Client: This site on Gordonia thioredoxin mixes aromatic side chains with charged ones. How can an antibody Fv cover the greasy surface while satisfying the charges?

The target sequence is MEIRALTNSAIGEVLRSDKLVLVDFWAGWCGRYTRFAPVLEAFAAAHGEKVDVRTVNADHEAGLVTTYGISSLPTLLLFSGGRVAATVRNPATLSDLEEQLADHL

The starting Fv is VH: QVQLQQPGAELVKPGASVKLSCKASGYTFHIALMNWVKQRPGQGLEWIGNILTYNGDTHYNEKFKNKATLTVDTSSSTAYMQLSSLTSDDSAVYYCANFTFDGAYWGQGTLVTVSA VL: DIVMTQAAPSVPVTPGESVSISCRSSKSLDDSDVDSYLYWFLQRPGQSPQLLIYRASNRASGVPDRFSGSGSGTAFTLRISRVEAEDVGVYYCLQFSYPPTTFGAGTKLELK

Predicted starting complex, target first:
């Protein structure tokens, strides 16, 4: 299971990957994170061979939040070929996240 | 099972620094929000800050941002708190704690005594 | 910062009585989530805090069913039915729905 942070300076290189890239925008010090983090970990464990899972700290990466129009947390963007292919907001369960991304998995 | 292991005591001189450790075991360390909490003798619990263990992002109580520095070593599943410029006001028990969606886990606490 | 108020610094009790300990937040803890991240801890003398109740109303594993939590928004209650001598200690509420994480000042449960 490999969930790695992503910053504004690193995003260009990461998105050139030939893998799907799932980027989770979060703020990591509140109760919502403790609800969501196990879901994200389970997804990374089940799909990490196919999907590169990254996180963006929305408190620290205002440029990325603005660039991608992030208005609520957590918001996940799935990138395929460097472009946003799907958006998932506040998934409740692993199954919910998987269903919303199913067309791309 | 989640366990948080802390040394029992540290005796330090005024003006020095001390680095407290919190060694975790369990599956959740790599995505945990590890919290640090101060408790002076006979007093209540005071939140110092937390650190996201997989990337080192920190959040501090404003009161402690110039006193405490939080770090992690993910390869050893260990969180650290350095307290600087120690005074007698820093004499306290310091806990690490992991607050989760369905639970909470506390270290045994480290008693820091600042004495000349 | 959200201020957590435990108005009673101590509550005297006779074993076998039922008691309630209150905790009030300066801001609603559940405006944007169905769960209030309001936790109750007991700290016995010389020990680390121990979790009793998580997310306002859920009893932690191994905690006797005489402990219960209730409340939402800004007002929360820990109830202890049929208090036993081992229940003596300081009870803290904690919120981490919103940063920074804050504790109540504690309520000491004392035998009369």
């Amino acid at each position: 299971m490999e969930i790695r942070a992503l910053t504004n300076s690193a995003i260009g290189e990461v998105l050139r990957s030939d893998k799907l890239v799932l980027v989770d925008f979060w703020a990591g010090w509140c109760g919502r994170y403790t609800r969501f983090a196990p879901v994200l970990e389970a997804f990374a464990a089940a799909h990490g061979e196919k999907v590169d899972v990254r996180t963006v700290n929305a408190d620290h990466e205002a440029g990325l939040v603005t660039t991608y129009g992030i208005s609520s947390l957590p918001t996940l963007l799935l990138f395929s070929g460097g472009r946003v292919a799907a958006t998932v907001r506040n998934p409740a369960t692993l199954s919910d996240l998987e269903e919303q991304l199913a067309d791309h998995l | 099972q989640v366990q948080l292991q802390q040394p029992g005591a540290e005796l330090v001189k005024p003006g020095a620094s001390v680095k407290l450790s919190c060694k975790a075991s369990g599956y959740t360390f790599h995505i945990a929000l590890m919290n640090w909490v101060k408790q002076r003798p006979g007093q209540g619990l005071e939140w110092i800050g937390n650190i996201l263990t997989y990337n080192g992002d920190t959040h501090y109580n404003e009161k402690f941002k110039n006193k405490a520095t939080l770090t992690v070593d993910t390869s050893s599943s260990t969180a650290y708190m350095q307290l600087s410029s120690l005074t007698s006001d820093d004499s306290a028990v310091y806990y690490c704690a992991n607050f989760t969606f369905d639970g909470a886990y506390w270290g045994q606490g480290t008693l820091v005594t600042v004495s000349a | 910062d959200i201020v957590m108020t435990q108005a009673a610094p101590s509550v005297p009790v006779t074993p076998g009585e039922s008691v309630s300990i209150s905790c009030r937040s300066s801001k609603s803890l559940d405006d944007s989530d169905v769960d209030s991240y309001l936790y109750w801890f007991l700290q016995r003398p010389g020990q680390s805090p121990q979790l009793l109740i998580y997310r306002a109303s859920n009893r932690a594993s191994g905690v006797p069913d005489r402990f219960s939590g209730s409340g939402s928004g800004t007002a929360f209650t820990l109830r202890i039915s049929r208090v036993e001598a081992e229940d003596v200690g300081v009870y803290y509420c904690l919120q981490f729905s919103y940063p920074p994480t804050t504790f109540g000042a504690g309520t000491k449960l004392e035998l009369k």

Consultant: Every structure and binding change here comes from computation, with nothing measured in a lab. Numbering is sequential along each chain. Antibody residues are marked heavy or light, and all others belong to the target.

Client: Take heavy Y54W, F99Y and F101I with light V34A. Heavy Y54 hydrogen-bonds to W26 and T55, heavy F101 rests on T34 and R35, and the other two make glancing contacts. Is binding increased, decreased or unchanged?

Consultant: Decreased, in the prediction. No reliable pose emerges, so the cause is unclear. The starting design remains the running best.

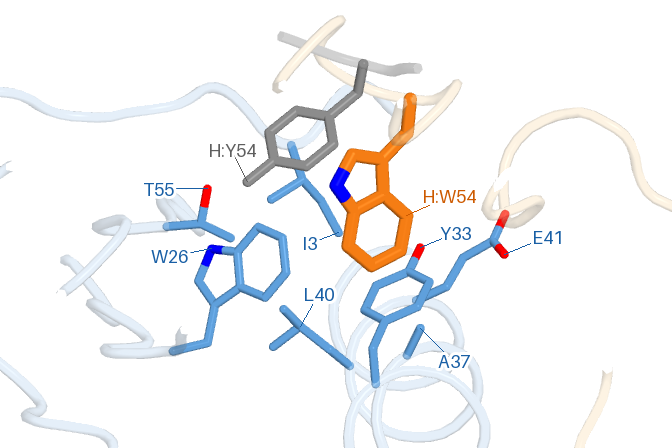
Heavy Y54W near W26 and T55, with old side chains gray, new ones orange and target residues blue. Throughout, dashed lines are the polar contacts of just the one model drawn; the description keeps to bonds found in a majority of the models.

Client: Is binding worse or better with heavy I31R and F101Y plus light Y37S and S97M? Heavy I31 touches A37 and E41, heavy F101 touches T34 and R35, light Y37 hydrogen-bonds to the G31 backbone, and light S97 grazes C30.

Consultant: Much worse, most likely, with no dependable pose. Serine may be too short to keep the bond to G31, though no substitution is isolated.

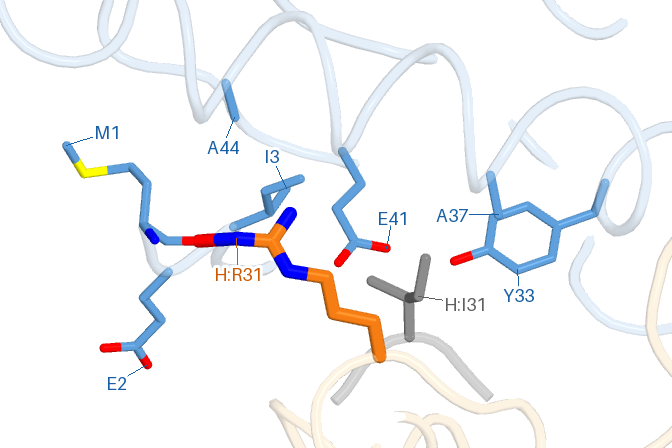
Heavy I31R near Y33, A37 and E41.

Client: Suppose I introduce heavy H30S, I31M, Y54V and F101Y. Heavy H30 hydrogen-bonds to E41, and the others make the contacts just described. What happens to binding?

Consultant: Predicted binding increases, and this mutant becomes the running best. Heavy M31 keeps a backbone bond to Y33 and reaches further, to I3 and L40. Heavy V54 packs against R4 and T55, while heavy Y101 stays on T34 and R35. Flexible methionine may fill the nonpolar patch well enough to offset the side-chain hydrogen bonds lost at heavy 30 and 54, but the credit is shared.

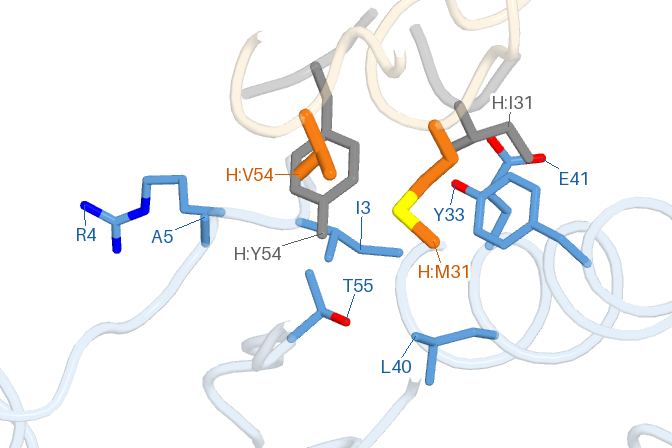
Heavy I31M and Y54V near I3, Y33, L40 and T55.

Client: How would you classify heavy L33V and N55I with light D33N and F96S? Heavy L33 touches Y33, heavy N55 grazes N57, light D33 forms a salt bridge with R35, and light F96 lies against C30 and G31.

Consultant: Predicted binding is sharply decreased, without a trustworthy pose. Losing both a charge pair and an aromatic cover could explain it.

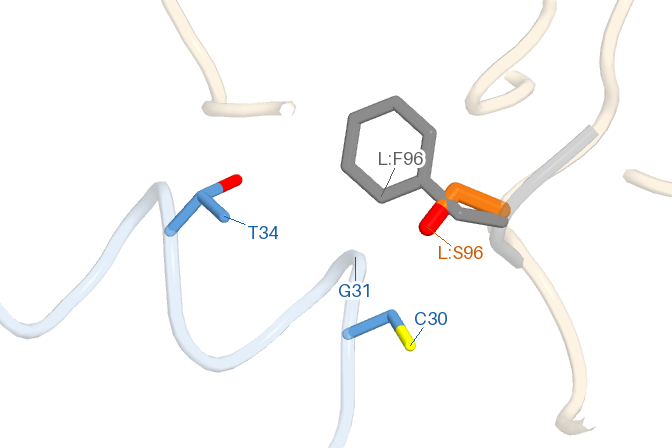
Light F96S overlaid on the earlier pose, beside C30, G31 and T34.

Client: Worse or better with heavy M31R, L33F, H59M and T100L? The old residues touch the I3 and L40 patch, Y33, W29 and, faintly, T34, respectively.

Consultant: Far worse, most likely, and the pose is unresolved. Both mutants with arginine at heavy 31 fare badly, hinting that charge suits this patch poorly despite nearby E41.

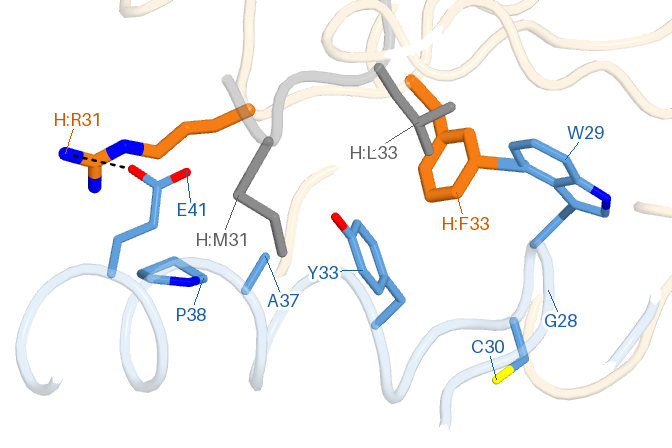
Heavy M31R and L33F near W29, Y33 and E41.

Client: Heavy L52 packs against Y33. What happens with heavy L52A alone?

Consultant: Predicted binding stays put, as does the running best. Alanine only brushes W26, so the leucine contact seems dispensable.

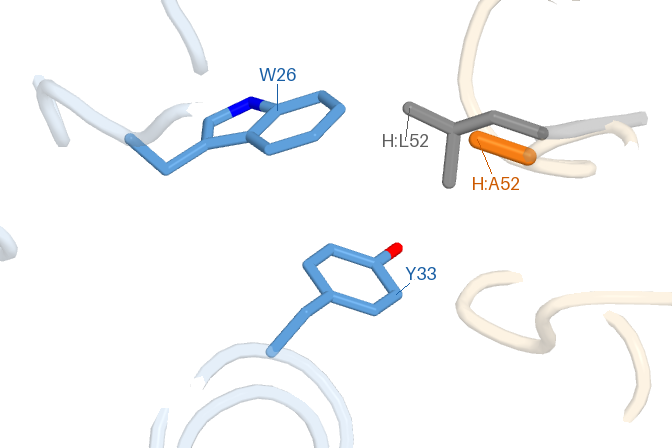
Heavy L52A near W26 and Y33.

Client: Now classify heavy L52A and D57T with light S32P and T101S. Heavy L52 touches Y33, heavy D57 hydrogen-bonds to N57 and H60, and the light residues skim R32 and C30, respectively.

Consultant: Increased, by prediction, and all four carry forward. Heavy A52 and T57 both settle against W29, and the threonine keeps the bond to N57. Neither new light residue makes lasting contact. Small side chains may let the tryptophan nestle in, although heavy L52A alone brings no gain.

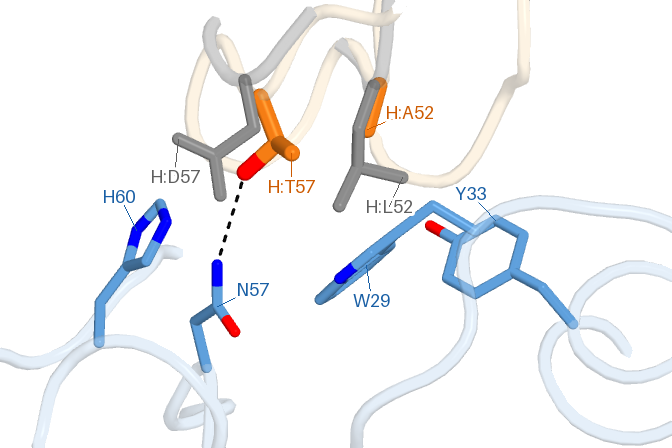
Heavy D57T and L52A near W29, Y33, N57 and H60.

Client: Light V34 leans on R35. Is light V34Q worse or better?

Consultant: Better, most likely, and it joins the running best. The glutamine has no persistent target contact, but light P32 now packs against R32 and light D33 hydrogen-bonds to N90. The benefit may come indirectly, through how the loop sits.

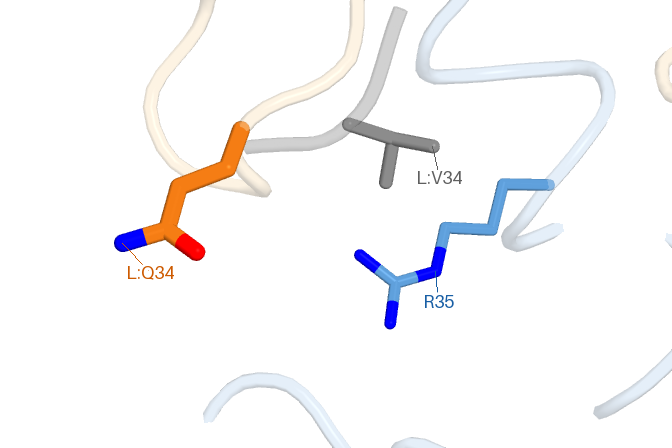
Light V34Q near R35.

Client: Suppose I add heavy L33R and T57S with light D31Y and D33N. Both heavy residues touch W29, light D31 touches R32, and light D33 pairs with R32 and R35. What happens?

Consultant: Predicted binding drops steeply, leaving no credible pose. Removing two acids that face arginines and putting a charge among aromatics are both plausible causes.

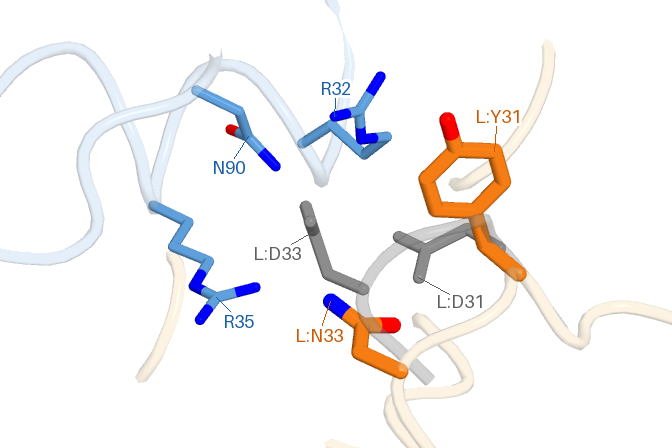
Light D33N and D31Y overlaid on the earlier pose, beside R32, R35 and N90.

Client: Light D35 only brushes R35. How do you classify light D35E?

Consultant: Essentially unchanged in the prediction, so it is not kept. Light D33 gains packing against R32, but the longer acid finds no steady partner, suggesting a peripheral position.

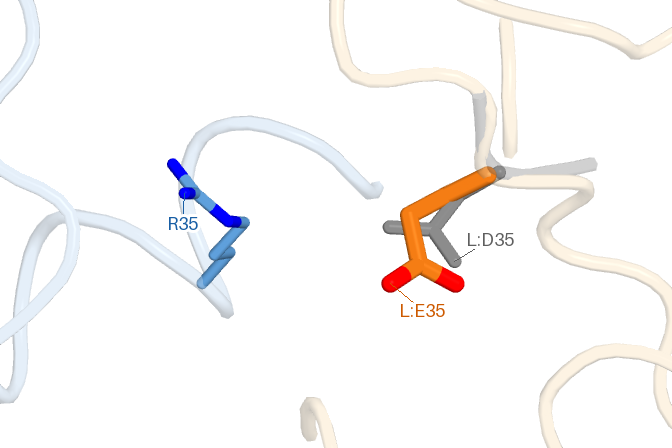
Light D35E near R35.

Client: Worse or better with heavy F99I and Y101E plus light D33S and Y98T? Heavy Y101 covers T34 and R35, light D33 bridges the arginines, and heavy F99 and light Y98 graze T34 and C30, respectively.

Consultant: Much worse, most likely, with no firm pose. The new acid apparently cannot make up for losing the aspartate and three rings.

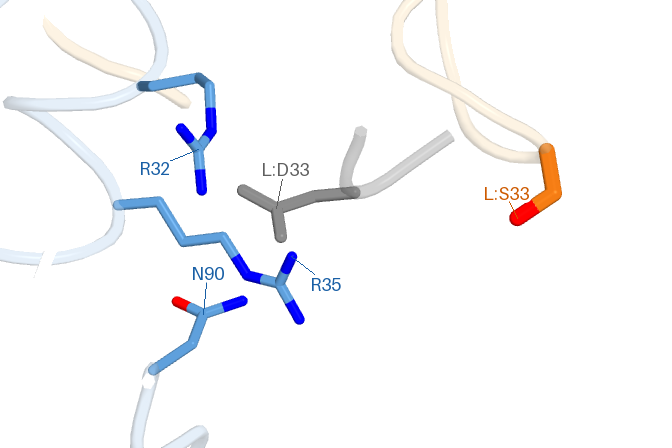
Light D33S overlaid on the earlier pose, beside R32, R35 and N90.

Client: What happens with heavy Y101S and light D31E, F96S and S97I? Heavy Y101 sits on T34 and R35, light D31 on R32, and light F96 on C30 and G31, which light S97 skims.

Consultant: Predicted binding falls heavily, and the placement is uncertain. Two serines probably cannot fill the space of two contacting rings.

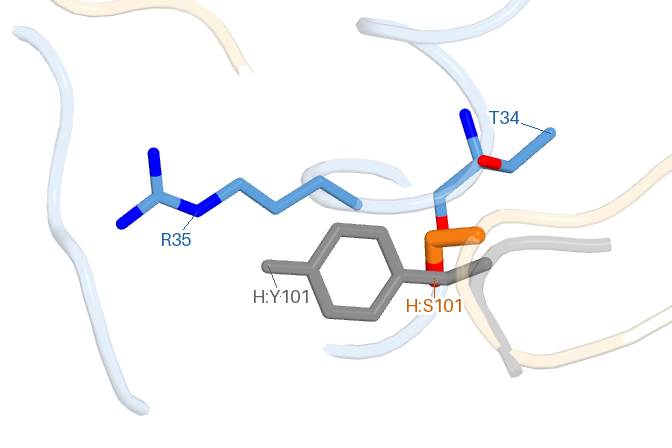
Heavy Y101S overlaid on the earlier pose, beside T34 and R35.

Client: Classify heavy Y101F alone. Besides its packing, the tyrosine has a backbone hydrogen bond to T34.

Consultant: About unchanged, as modelled, so tyrosine stays. Phenylalanine keeps that bond and the packing on T34 and R35, so the hydroxyl seems unnecessary.

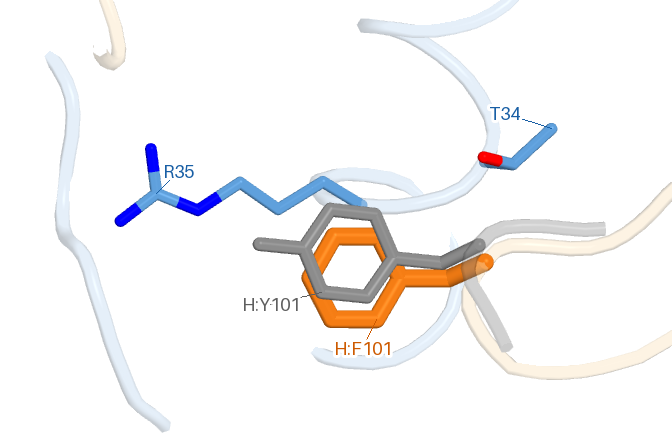
Heavy Y101F near T34 and R35.

Client: Worse or better with heavy A52L, F99L and Y101L plus light P32G? In order, the old residues touch W29, T34 faintly, T34 and R35, and R32.

Consultant: Far worse, most likely. Heavy L52 meets W26 and Y33 instead of W29, and heavy L101 still packs but loses the backbone bond. Light G32 scarcely reaches R32, and light D33 loses its bond to N90. These changes suggest the fit loosens in several places.

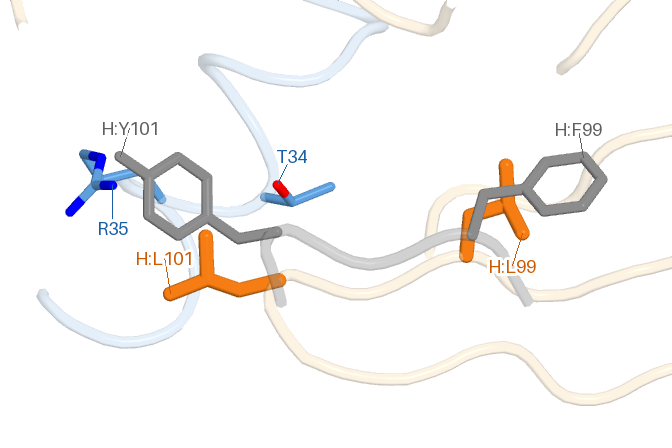
Heavy Y101L and F99L near T34 and R35.

Client: Suppose I introduce heavy T28K, A32M, N55Y and F99H. Heavy T28 rests against E41, while the others graze Y33, N57 and T34, respectively. What happens?

Consultant: Predicted binding decreases greatly. Heavy Y55 gains a hydrogen bond to D24 and packs on W26, Y33 and T55, yet heavy N50 and A52 lose their hold on W29. The added bulk may displace contacts that matter more.

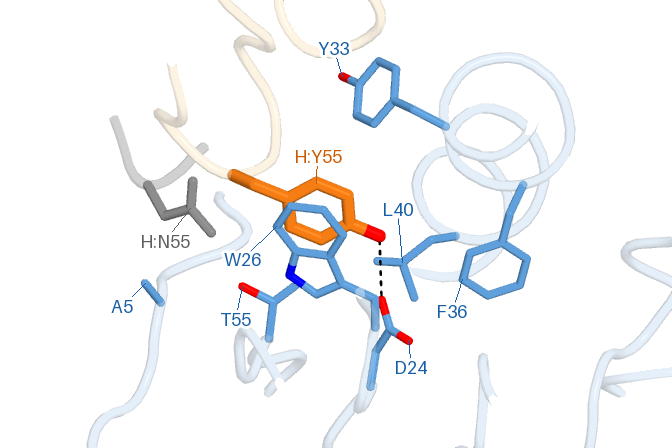
Heavy N55Y near D24, W26, Y33 and T55.

Client: Heavy F99 hardly reaches T34. How do you classify heavy F99S alone?

Consultant: Strongly decreased, by prediction, with no reliable pose. Target contacts do not explain that. The phenylalanine may support the antibody's own loop, which would fit every mutant replacing it faring worse.

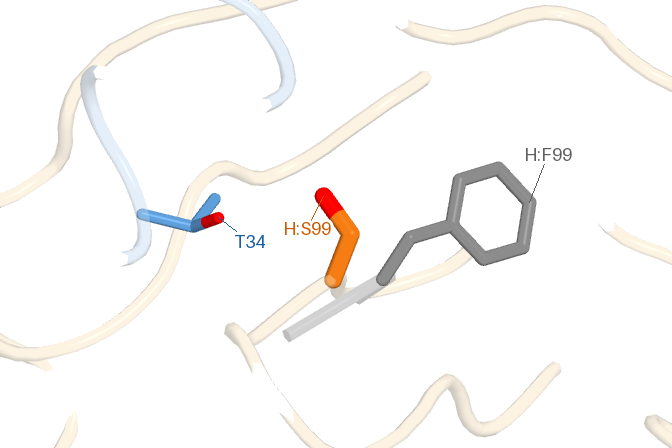
Heavy F99S near T34.

Client: Worse or better with heavy L33F and light D31E, P32E and Q34I? Heavy L33 packs on W29, C30 and Y33, light D31 and P32 on R32, and light Q34 on nothing steadily.

Consultant: Much worse, most likely. Heavy F33 loses C30, heavy N50 and A52 lose W29, and heavy M31 loses its bond to Y33. Neither glutamate grips R32. The ring may crowd the center, and extra negative charge apparently does not compensate.

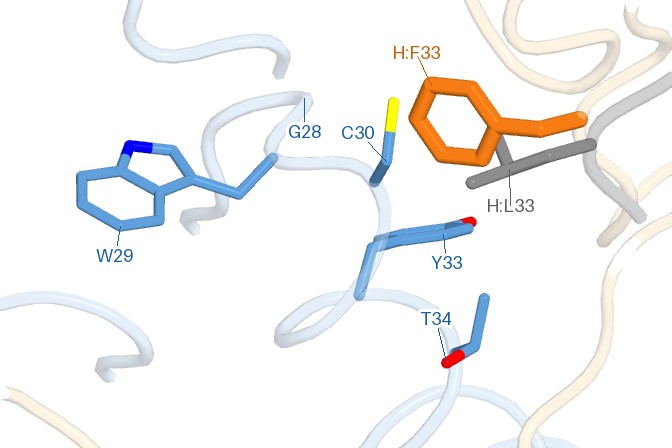
Heavy L33F near W29, C30 and Y33.

Client: Which design is best overall?

Consultant: The one combining heavy H30S, I31M, L52A, Y54V, D57T and F101Y with light S32P, V34Q and T101S. Its modelled interface is confident, and its predicted binding is far better than the start's.

Its sequence is VH: QVQLQQPGAELVKPGASVKLSCKASGYTFSMALMNWVKQRPGQGLEWIGNIATVNGTTHYNEKFKNKATLTVDTSSSTAYMQLSSLTSDDSAVYYCANFTYDGAYWGQGTLVTVSA VL: DIVMTQAAPSVPVTPGESVSISCRSSKSLDDPDQDSYLYWFLQRPGQSPQLLIYRASNRASGVPDRFSGSGSGTAFTLRISRVEAEDVGVYYCLQFSYPPSTFGAGTKLELK

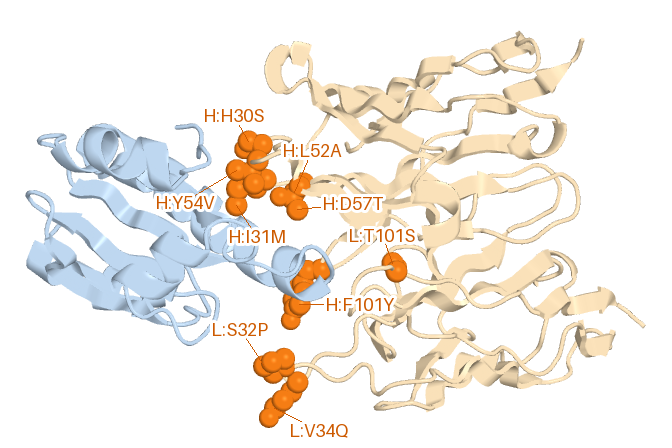
The whole final complex, with the target pale blue, the binder pale orange and changed side chains as orange spheres.

Client: What does this target want from a binder?

Consultant: The predictions favor a close fit around W29, from heavy L33, a small heavy A52, and heavy T57 and H59, with heavy N50 bonding to its backbone. They favor flexible, nonpolar heavy M31 against I3, Y33 and A37, and phenylalanine or tyrosine at heavy 101 over T34 and R35. Light Y37 and F96 cover G31, and acidic light D33 pairs with R32 and R35. Away from direct contact, they favor heavy F99 and light Q34.

They disfavor serine at heavy 99 most clearly. Arginine at heavy 31, bulk or charge at heavy 33, and losing the light D33 charge or the rings at heavy 101 and light 96 also look costly, though that evidence comes only from combined substitutions.